The target was a DUF4864 domain-containing protein from Methylobacteriaceae.

Target sequence: MRAWSVLLLVLGLAGPAAADEAGRAAARAVIAKQAQALGRDDAQTAYEQAAPGIRELFPNADLFIGMVRNQYRPVYRHRSFVFGEARDTDAAGVVQSVAIQDEYGVDWTAEYSLARDADGQWRITGCRLTRAPGTRA

Starting minibinder sequence: MDDDVRGYDEDELRRYAEHWREMVRQGRGQEAIEEAERRIAAGDNSPALKAYLAVAKYKLAEE

The predicted pose of the binder on its target:
């Protein structure tokens, strides 16, 4: 009788589900850190939460925060920022929704996509804003 | 008031950056900037296009 077969059943590495739950919490922390940094105009901290591929496309943090300020105003300035549902993606990433009320009282849904970079850190790979249905400014 | 969806992602931005790099390789970097500006003037409100244009202008001026 082979003792190693019992070992496989009892001490198998913790499943990806446990990592996925911790990963979703870490992803939310990354989003919150970027949103708080943007609120303080801390361009460098906000920039650091973006994935390396995005950072390679923006040569410095000032260009990055300028893009957020000019193209993603509800993320840059808002009355409320409330985490919604999260889901795992096929590429071992996370998509996290956020309900945003902008500074004019208009409601938006932000969908943040995140993945782990080579050092294991969650980073934001994209953000899609959609005007929330049923709310008219 | 009919723009209910805006978006970018790393893949979209990378496609614009690859277009820019290819245009520069062909000696057409300024042409790529003018093309992007024409599309914006014609009503293309894509955040990725606008972000790409800002970066492209910065890099060209750095030269």
């Amino acid at each position: 009788m082979r003792a190693w077969s019992v070992l496989l059943l009892v001490l198998g590495l913790a499943g990806p589900a446990a990592a996925d739950e911790a990963g979703r919490a870490a992803a939310r922390a990354v989003i919150a850190k970027q949103a708080q940094a943007l609120g303080r105009d801390d361009a460098q901290t906000a920039y650091e939460q973006a994935a390396p591929g995005i950072r390679e496309l923006f040569p410095n943090a000032d260009l990055f925060i300028g893009m957020v300020r000019n193209q993603y105003r509800p993320v840059y300035r808002h009355r409320s920022f409330v985490f919604g549902e999260a889901r795992d993606t096929d590429a071992a990433g996370v998509v996290q929704s956020v309900a945003i009320q902008d500074e004019y009282g208009v409601d938006w849904t932000a969908e943040y996509s995140l993945a782990r970079d080579a050092d294991g850190q969650w980073r934001i790979t994209g953000c899609r804003l959609t005007r929330a249905p049923g709310t008219r400014a | 008031m009919d723009d209910d969806v805006r978006g970018y992602d790393e893949d979209e931005l990378r496609r614009y950056a690859e277009h820019w790099r290819e245009m520069v390789r062909q000696g057409r970097g300024q042409e790529a900037i003018e093309e992007a500006e024409r599309r914006i003037a014609a009503g293309d409100n894509s955040p990725a296009l606008k972000a790409y244009l800002a970066v492209a202008k910065y890099k060209l001026a750095e030269e």

All structures and changes in binding described here were computed, and none was tested by experiment.

## Step 1: Arg6 and Glu10

The first swaps in the binder were arginine 6 to serine and glutamate 10 to tyrosine. Arg6, on the binder's strand, shared a backbone hydrogen bond with target Leu129. Glu10, in the first helix, bonded similarly to target Thr125 and rested against Gly53. The variant was predicted to bind more weakly than the starting design. It had no reliable bound structure, so the loss could not be traced to either swap.

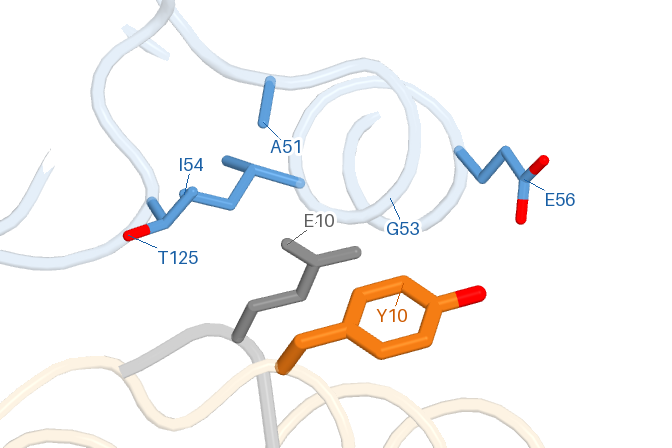
Glutamate 10 to tyrosine, with the old side chain in gray, the new one in orange, and target residues including Gly53 and Thr125 in blue. Only one of the repeated predictions is pictured each time, with dashes for its possible hydrogen bonds; some don't hold up in repeat predictions, and the text doesn't count them.

## Step 2: Leu13 and Lys59

Leucine 13 to isoleucine, in the first helix, was paired with lysine 59 to tyrosine, in the third. Leu13 had grazed target Leu57 and Phe58, and Lys59 had grazed target Pro59. Predicted binding was weaker than for the parent sequence, and the variant could not be placed with confidence. Isoleucine's branched side chain may have suited the helix less well, although its effect was not isolated.

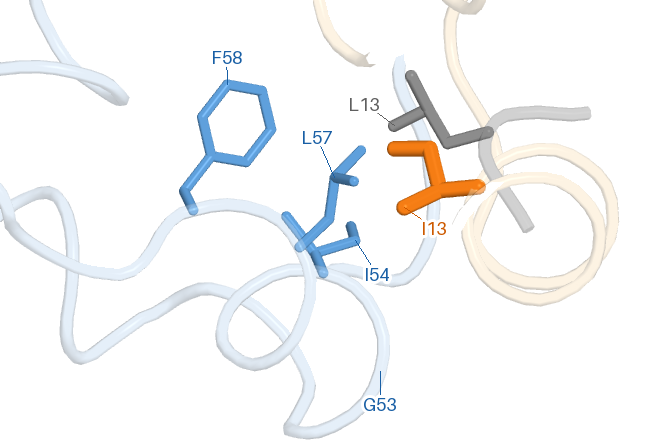
Leucine 13 to isoleucine, near target Ile54, Leu57 and Phe58.

## Step 3: Tyr8 and Arg14

This step changed tyrosine 8 to leucine and arginine 14 to tryptophan. From the strand, Tyr8 lay against target Ile54, Met67, Tyr72 and Cys127, its backbone hydrogen-bonded to Tyr72. Arg14, in the first helix, just reached target Leu57. The variant was predicted to bind far more weakly, and no dependable complex emerged. Losing a well-surrounded aromatic ring was one plausible cause, and replacing a flexible, charged residue with bulky tryptophan was another.

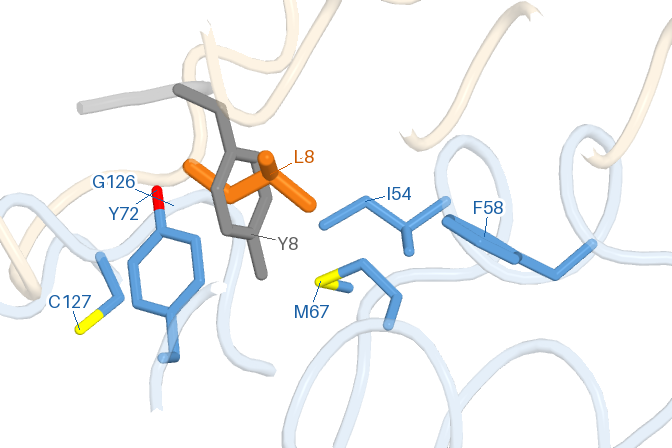
Tyrosine 8 to leucine, overlaid on the parent's pose among target Ile54, Met67, Tyr72 and Cys127.

## Step 4: Gly7 and Leu13

Glycine 7 to alanine accompanied leucine 13 to arginine. Gly7, on the strand, made slight contact with target Tyr72, Cys127 and Arg128, as Leu13 did with target Leu57 and Phe58. Much weaker binding was predicted, with no convincing bound arrangement. Arginine probably brought a charge too close to the target's nonpolar side chains, though alanine may have contributed.

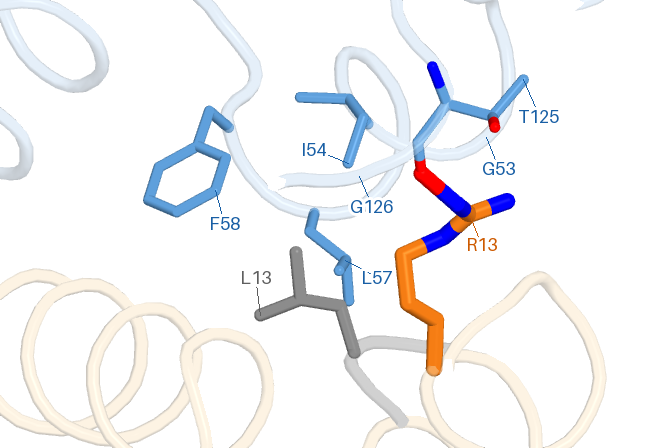
Leucine 13 to arginine, beside target Ile54, Leu57 and Phe58.

## Step 5: Leu13 and Ala17

Two swaps fell one turn apart on the first helix: leucine 13 to threonine and alanine 17 to phenylalanine. Both original residues brushed target Leu57, and Leu13 also brushed target Phe58. The pair was predicted to bind far more weakly than the parent sequence, and its placement was uncertain. Threonine may have offered too little nonpolar surface, or phenylalanine too much bulk.

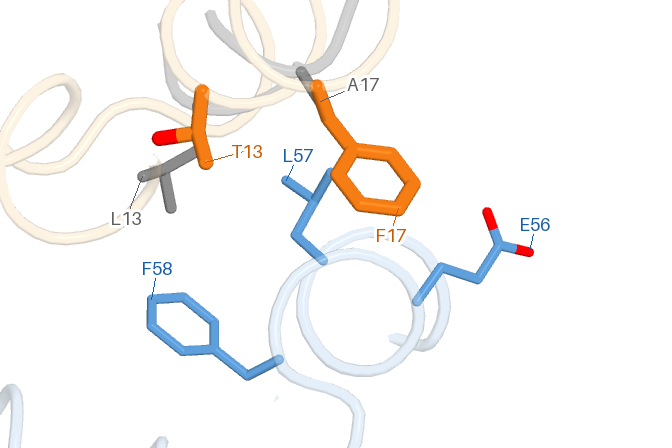
Leucine 13 to threonine and alanine 17 to phenylalanine, with target Glu56, Leu57 and Phe58.

## Step 6: Tyr58

A single swap, tyrosine 58 to lysine, replaced a third-helix ring that lay on target Pro59 and Leu63. Predicted binding was essentially unchanged, and the parent sequence was retained. Lysine kept only the Leu63 contact, while binder Asp4 and Arg21 gained salt bridges to target Arg131 and Glu56, respectively. Either the ring contributed little or these gains offset its loss.

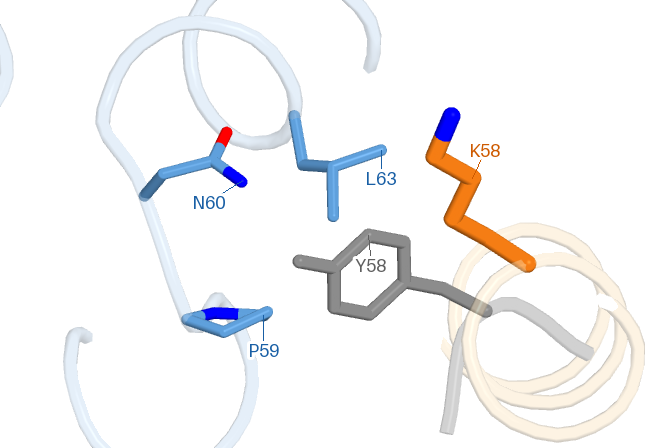
Tyrosine 58 to lysine, next to target Pro59, Asn60 and Leu63.

## Step 7: Gly7 and Lys59

Glycine 7 to aspartate was combined with lysine 59 to arginine. Gly7 had only skimmed target Tyr72, Cys127 and Arg128, and Lys59 had hardly reached target Pro59. This variant was predicted to bind more tightly and became the parent sequence.

Asp7 formed a salt bridge with target Arg128, and Arg59 settled against target Pro59. The backbones of binder Arg6 and Asp7 gained hydrogen bonds to target Tyr72, and binder Asp4 paired with target Arg131. Complementary charges plausibly secured the strand, although the two swaps were not tested separately.

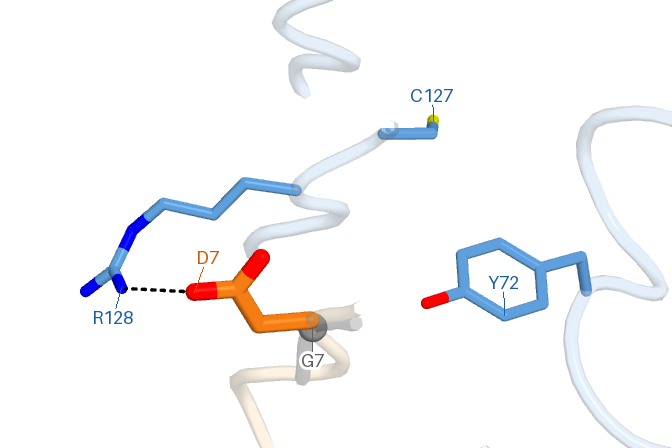
Glycine 7 to aspartate, with target Tyr72, Cys127 and Arg128.

## Step 8: Pro47

Near the start of the third helix, proline 47 to valine altered a residue resting on target Gln71 and Tyr72. Tighter binding was predicted, and the swap was carried forward. Valine kept both contacts and added a backbone hydrogen bond to Gln71, although binder Ala51 lost contact with target Met67. Proline lacks a backbone amide hydrogen, so supplying that donor may explain the gain.

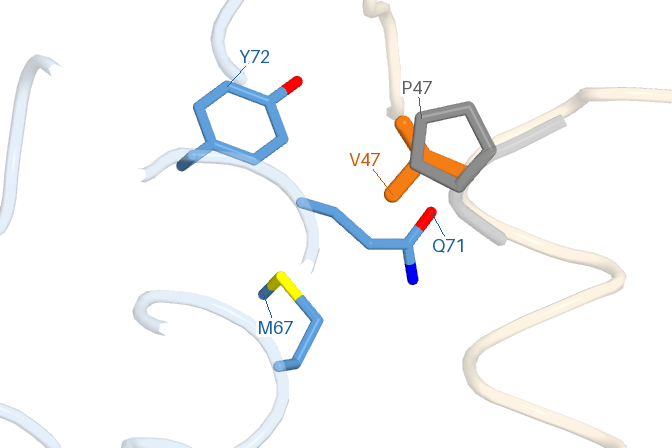
Proline 47 to valine, beside target Met67, Gln71 and Tyr72.

## Step 9: Tyr16 and Val55

The next swaps were tyrosine 16 to glutamine and valine 55 to arginine. Tyr16, in the first helix, lightly touched target Leu57, whereas Val55, in the third, sat against target Leu57, Phe58 and Pro59. The variant was predicted to bind much more weakly and gave no trustworthy complex. A long, charged side chain probably fitted this hydrophobic patch poorly, though losing Tyr16 could also have mattered.

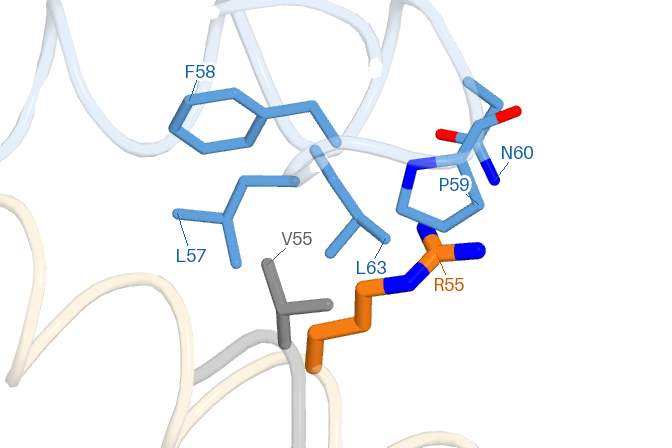
Valine 55 to arginine, overlaid on the parent's pose near target Leu57, Phe58 and Pro59.

## Step 10: Lys50 and Val55

Lysine 50 to serine and valine 55 to methionine both lay in the third helix. Lys50 had leaned on target Gln71, and Val55 on target Leu57, Phe58 and Pro59. The prediction was for far weaker binding. Ser50 scarcely reached Gln71, Met55 lost the Phe58 contact, and binder Val47 lost its hydrogen bond to Gln71. These losses apparently outweighed new contacts from binder Arg6 to target Gln71 and from Val47 to target Met67.

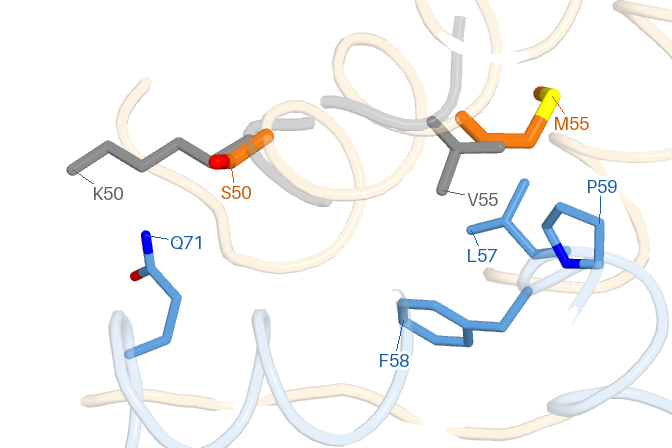
Valine 55 to methionine and lysine 50 to serine, with target Leu57, Phe58, Pro59 and Gln71.

## Step 11: Asp9

Aspartate 9 to asparagine removed a charge from a strand residue that grazed target Thr125 and Gly126. The variant was predicted to bind about as tightly as the parent sequence and was not adopted. Asparagine made the same marginal contacts, suggesting that the charge mattered little here.

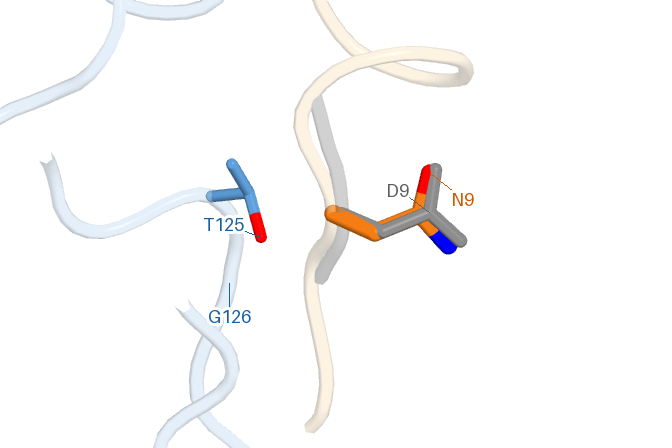
Aspartate 9 to asparagine, alongside target Thr125 and Gly126.

## Step 12: Val47 and Arg59

Valine 47 to alanine came with arginine 59 to glutamate. Val47 had contacted target Gln71 and Tyr72, with a backbone hydrogen bond to the former, and Arg59 had rested on target Pro59. Together, the swaps were predicted to weaken binding greatly. Both new residues made only glancing contact, and the hydrogen bond disappeared. Since alanine also has an amide hydrogen, valine's bulk may have helped to position that bond.

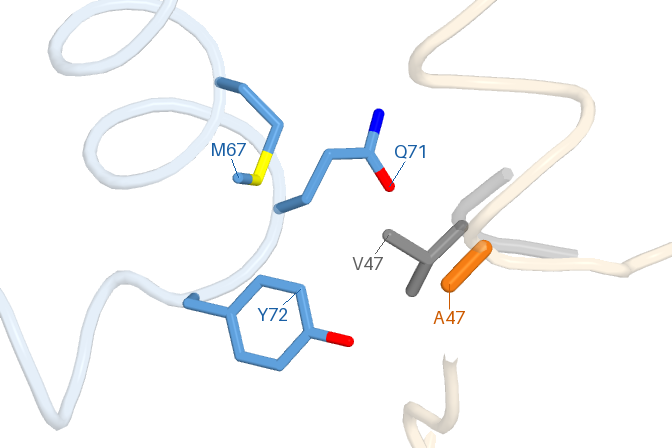
Valine 47 to alanine, near target Met67, Gln71 and Tyr72.

## Step 13: Arg14 and Val47

This step combined arginine 14 to alanine with valine 47 to proline. In the parent sequence, Arg14 lay against target Gly53 and formed a salt bridge with Glu56, while Val47 engaged target Gln71 and Tyr72. The variant was expected to bind far more weakly, and no reliable complex was obtained. Proline had been compatible with the interface earlier, which suggested that losing Arg14 accounted for part of the decline.

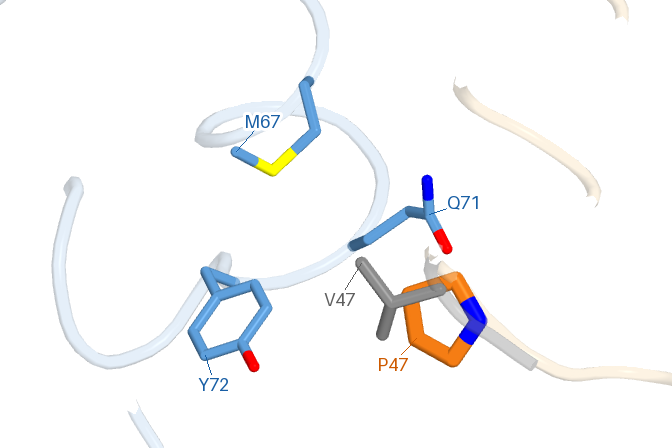
Valine 47 to proline, overlaid on the parent's pose beside target Met67, Gln71 and Tyr72.

## Step 14: Asp4 and Val47

Aspartate 4 to glutamate was paired with valine 47 to alanine. Asp4, in the loop before the strand, touched target Arg131 and shared a backbone hydrogen bond with it, and Val47 sat on target Gln71 and Tyr72. Predicted binding was much weaker. Glu4 preserved the Arg131 contacts and reached target Trp108, but Ala47 lost its hydrogen bond and most of its packing. The resemblance to step 12 made alanine the likelier cause.

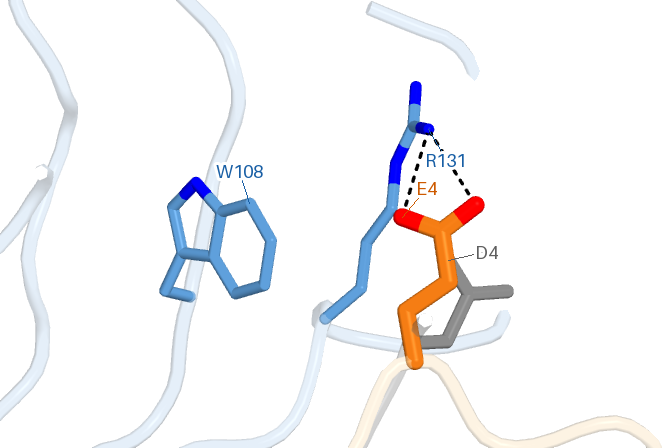
Aspartate 4 to glutamate, with target Trp108 and Arg131.

## Step 15: Ala54

Alanine 54 to glutamate changed a third-helix residue with no consistent target contact. No appreciable change in binding was predicted, and the parent sequence stood. Glutamate likewise found no steady partner, which probably explained the tolerance.

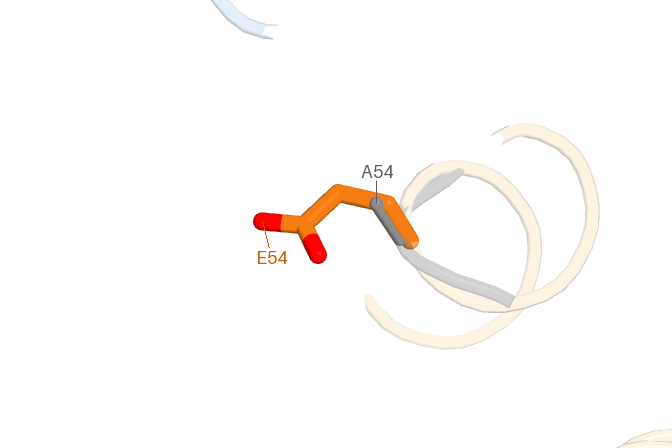
Alanine 54 to glutamate, with no target residue close enough to be drawn.

## Step 16: Arg6

The swap of arginine 6 to tryptophan involved a strand residue that by now contacted target Tyr72, Trp108 and Leu129 and hydrogen-bonded to the backbone of Gln71. The variant was predicted to bind more weakly. Tryptophan kept the backbone bonds to Tyr72 and Leu129 but packed against Gln71 instead, and neither it nor binder Val47 remained hydrogen-bonded to Gln71. A rigid ring apparently could not reproduce the reach of arginine's polar tip.

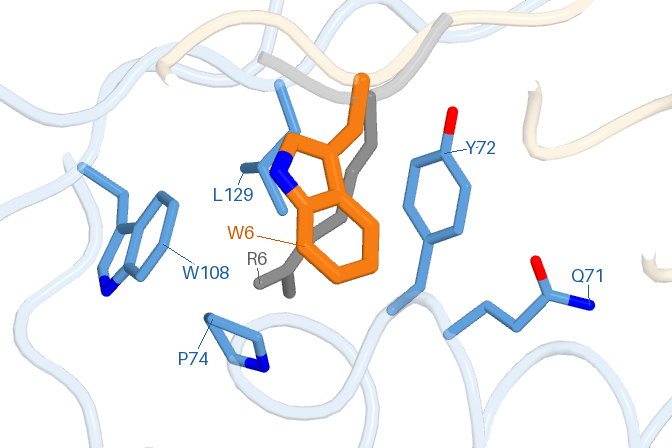
Arginine 6 to tryptophan, among target Gln71, Tyr72, Trp108 and Leu129.

## Step 17: Glu18 and Val24

Glutamate 18 to glutamine and valine 24 to serine affected first-helix residues without steady target contacts. The variant was predicted to bind more tightly, and both swaps entered the parent sequence. Gln18 just grazed target Glu56, and Ser24 still had no steady partner. Binder Asp4 and Val47 gained contacts with target Trp108 and Met67, respectively, while binder Arg14 lost its packing against Glu56. Removing a negative charge near Glu56 may have eased repulsion, but the contacts did not clearly explain the result.

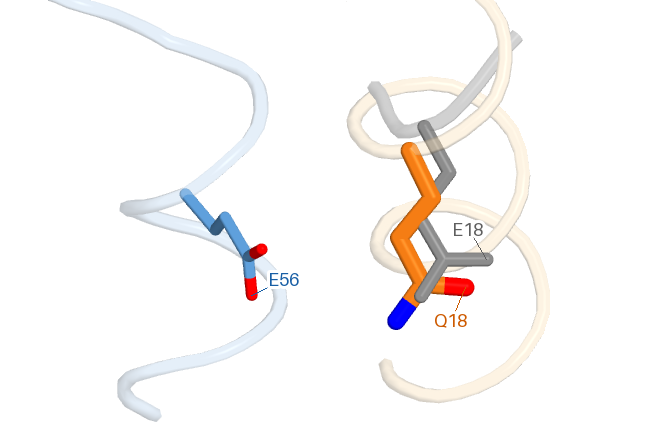
Glutamate 18 to glutamine, near target Glu56.

## Step 18: Tyr8 and Val47

Tyrosine 8 to isoleucine accompanied valine 47 to proline. Tyr8 had lain against target Ile54, Tyr72, Gly126 and Cys127, and Val47 against target Met67, Gln71 and Tyr72. Predicted binding stayed about level, and neither swap was kept. Ile8 retained a backbone bond to Cys127 and contacted Met67 and Tyr72, while Pro47 lost the Met67 contact and the hydrogen bond to Gln71. Isoleucine may have compensated for proline, or valine's advantage may have depended on the surrounding sequence.

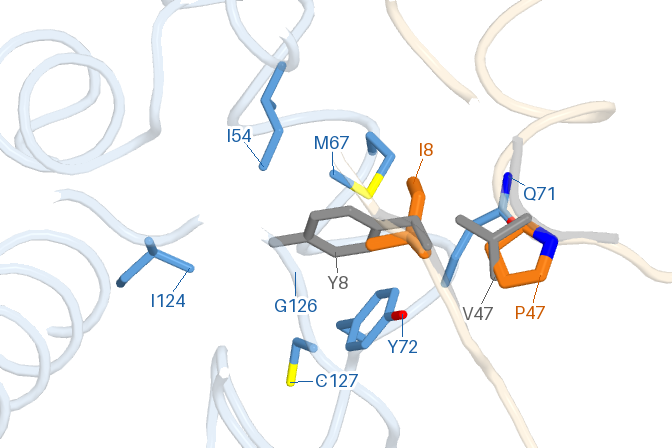
Tyrosine 8 to isoleucine and valine 47 to proline, with target Met67, Gln71, Tyr72 and Cys127.

## Step 19: Met1 and Arg21

Methionine 1 to glycine was combined with arginine 21 to tyrosine. The terminal Met1 had no stable target contact, whereas Arg21, in the first helix, formed a salt bridge with target Glu56. The variant was predicted to bind much like the parent sequence, which was retained. Neither new residue engaged the target steadily, but binder Arg14 regained its packing against Glu56, perhaps offsetting the lost bridge.

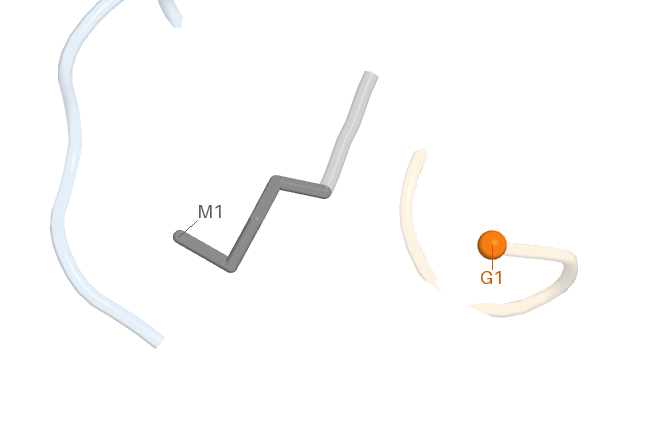
Methionine 1 to glycine, with the old binder laid onto the new pose and no target residue near enough to be drawn.

## The resulting design and the target's preferences

The best design was that of step 17. It carried glycine 7 to aspartate, glutamate 18 to glutamine, valine 24 to serine, proline 47 to valine and lysine 59 to arginine. It was predicted to bind far more tightly than the starting design, through a confidently modeled interface.

Final sequence: MDDDVRDYDEDELRRYAQHWREMSRQGRGQEAIEEAERRIAAGDNSVALKAYLAVAKYRLAEE

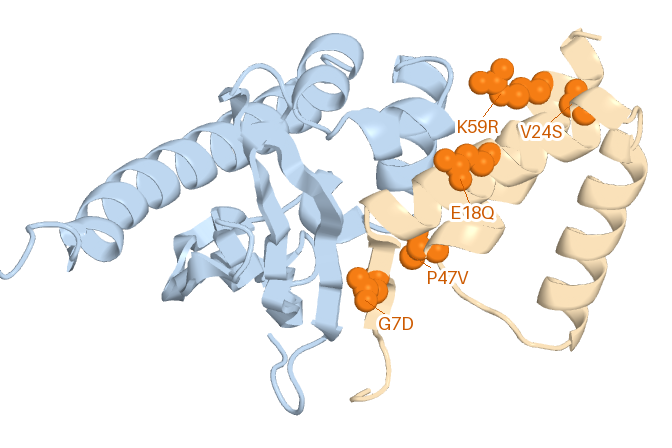
The final complex, with the target in pale blue, the binder in pale orange, and side chains that differ from the start as orange spheres.

The predictions favored a binder whose residues 4 to 10 paired, backbone to backbone, with the target strand from Thr125 to Arg131. Along this segment they preferred arginine to tryptophan at position 6, and the best design set aspartates at 4 and 7 opposite target Arg131 and Arg128. Position 8 appeared to suit a sizeable hydrophobic residue, though not necessarily an aromatic one.

Against the target's hydrophobic patch around Leu57 and Phe58, the favored binder residues were nonpolar and modest in size: Leu13, Ala17 and Val55. Every variant that altered their charge, bulk or shape was predicted to bind more weakly, although each carried two swaps. Near target Glu56, the models appeared to prefer a positive binder residue at 14 and a neutral one at 18.

At target Gln71 and Tyr72, the predictions favored binder Val47, which offered both packing and a backbone donor, with Lys50 alongside. Variants that shortened these to alanine or serine fared poorly, as did one with glutamate in place of the Arg59 that rested on target Pro59. Binder positions 1, 9, 21, 54 and 58 tolerated the swaps tried and seemed to offer the most freedom.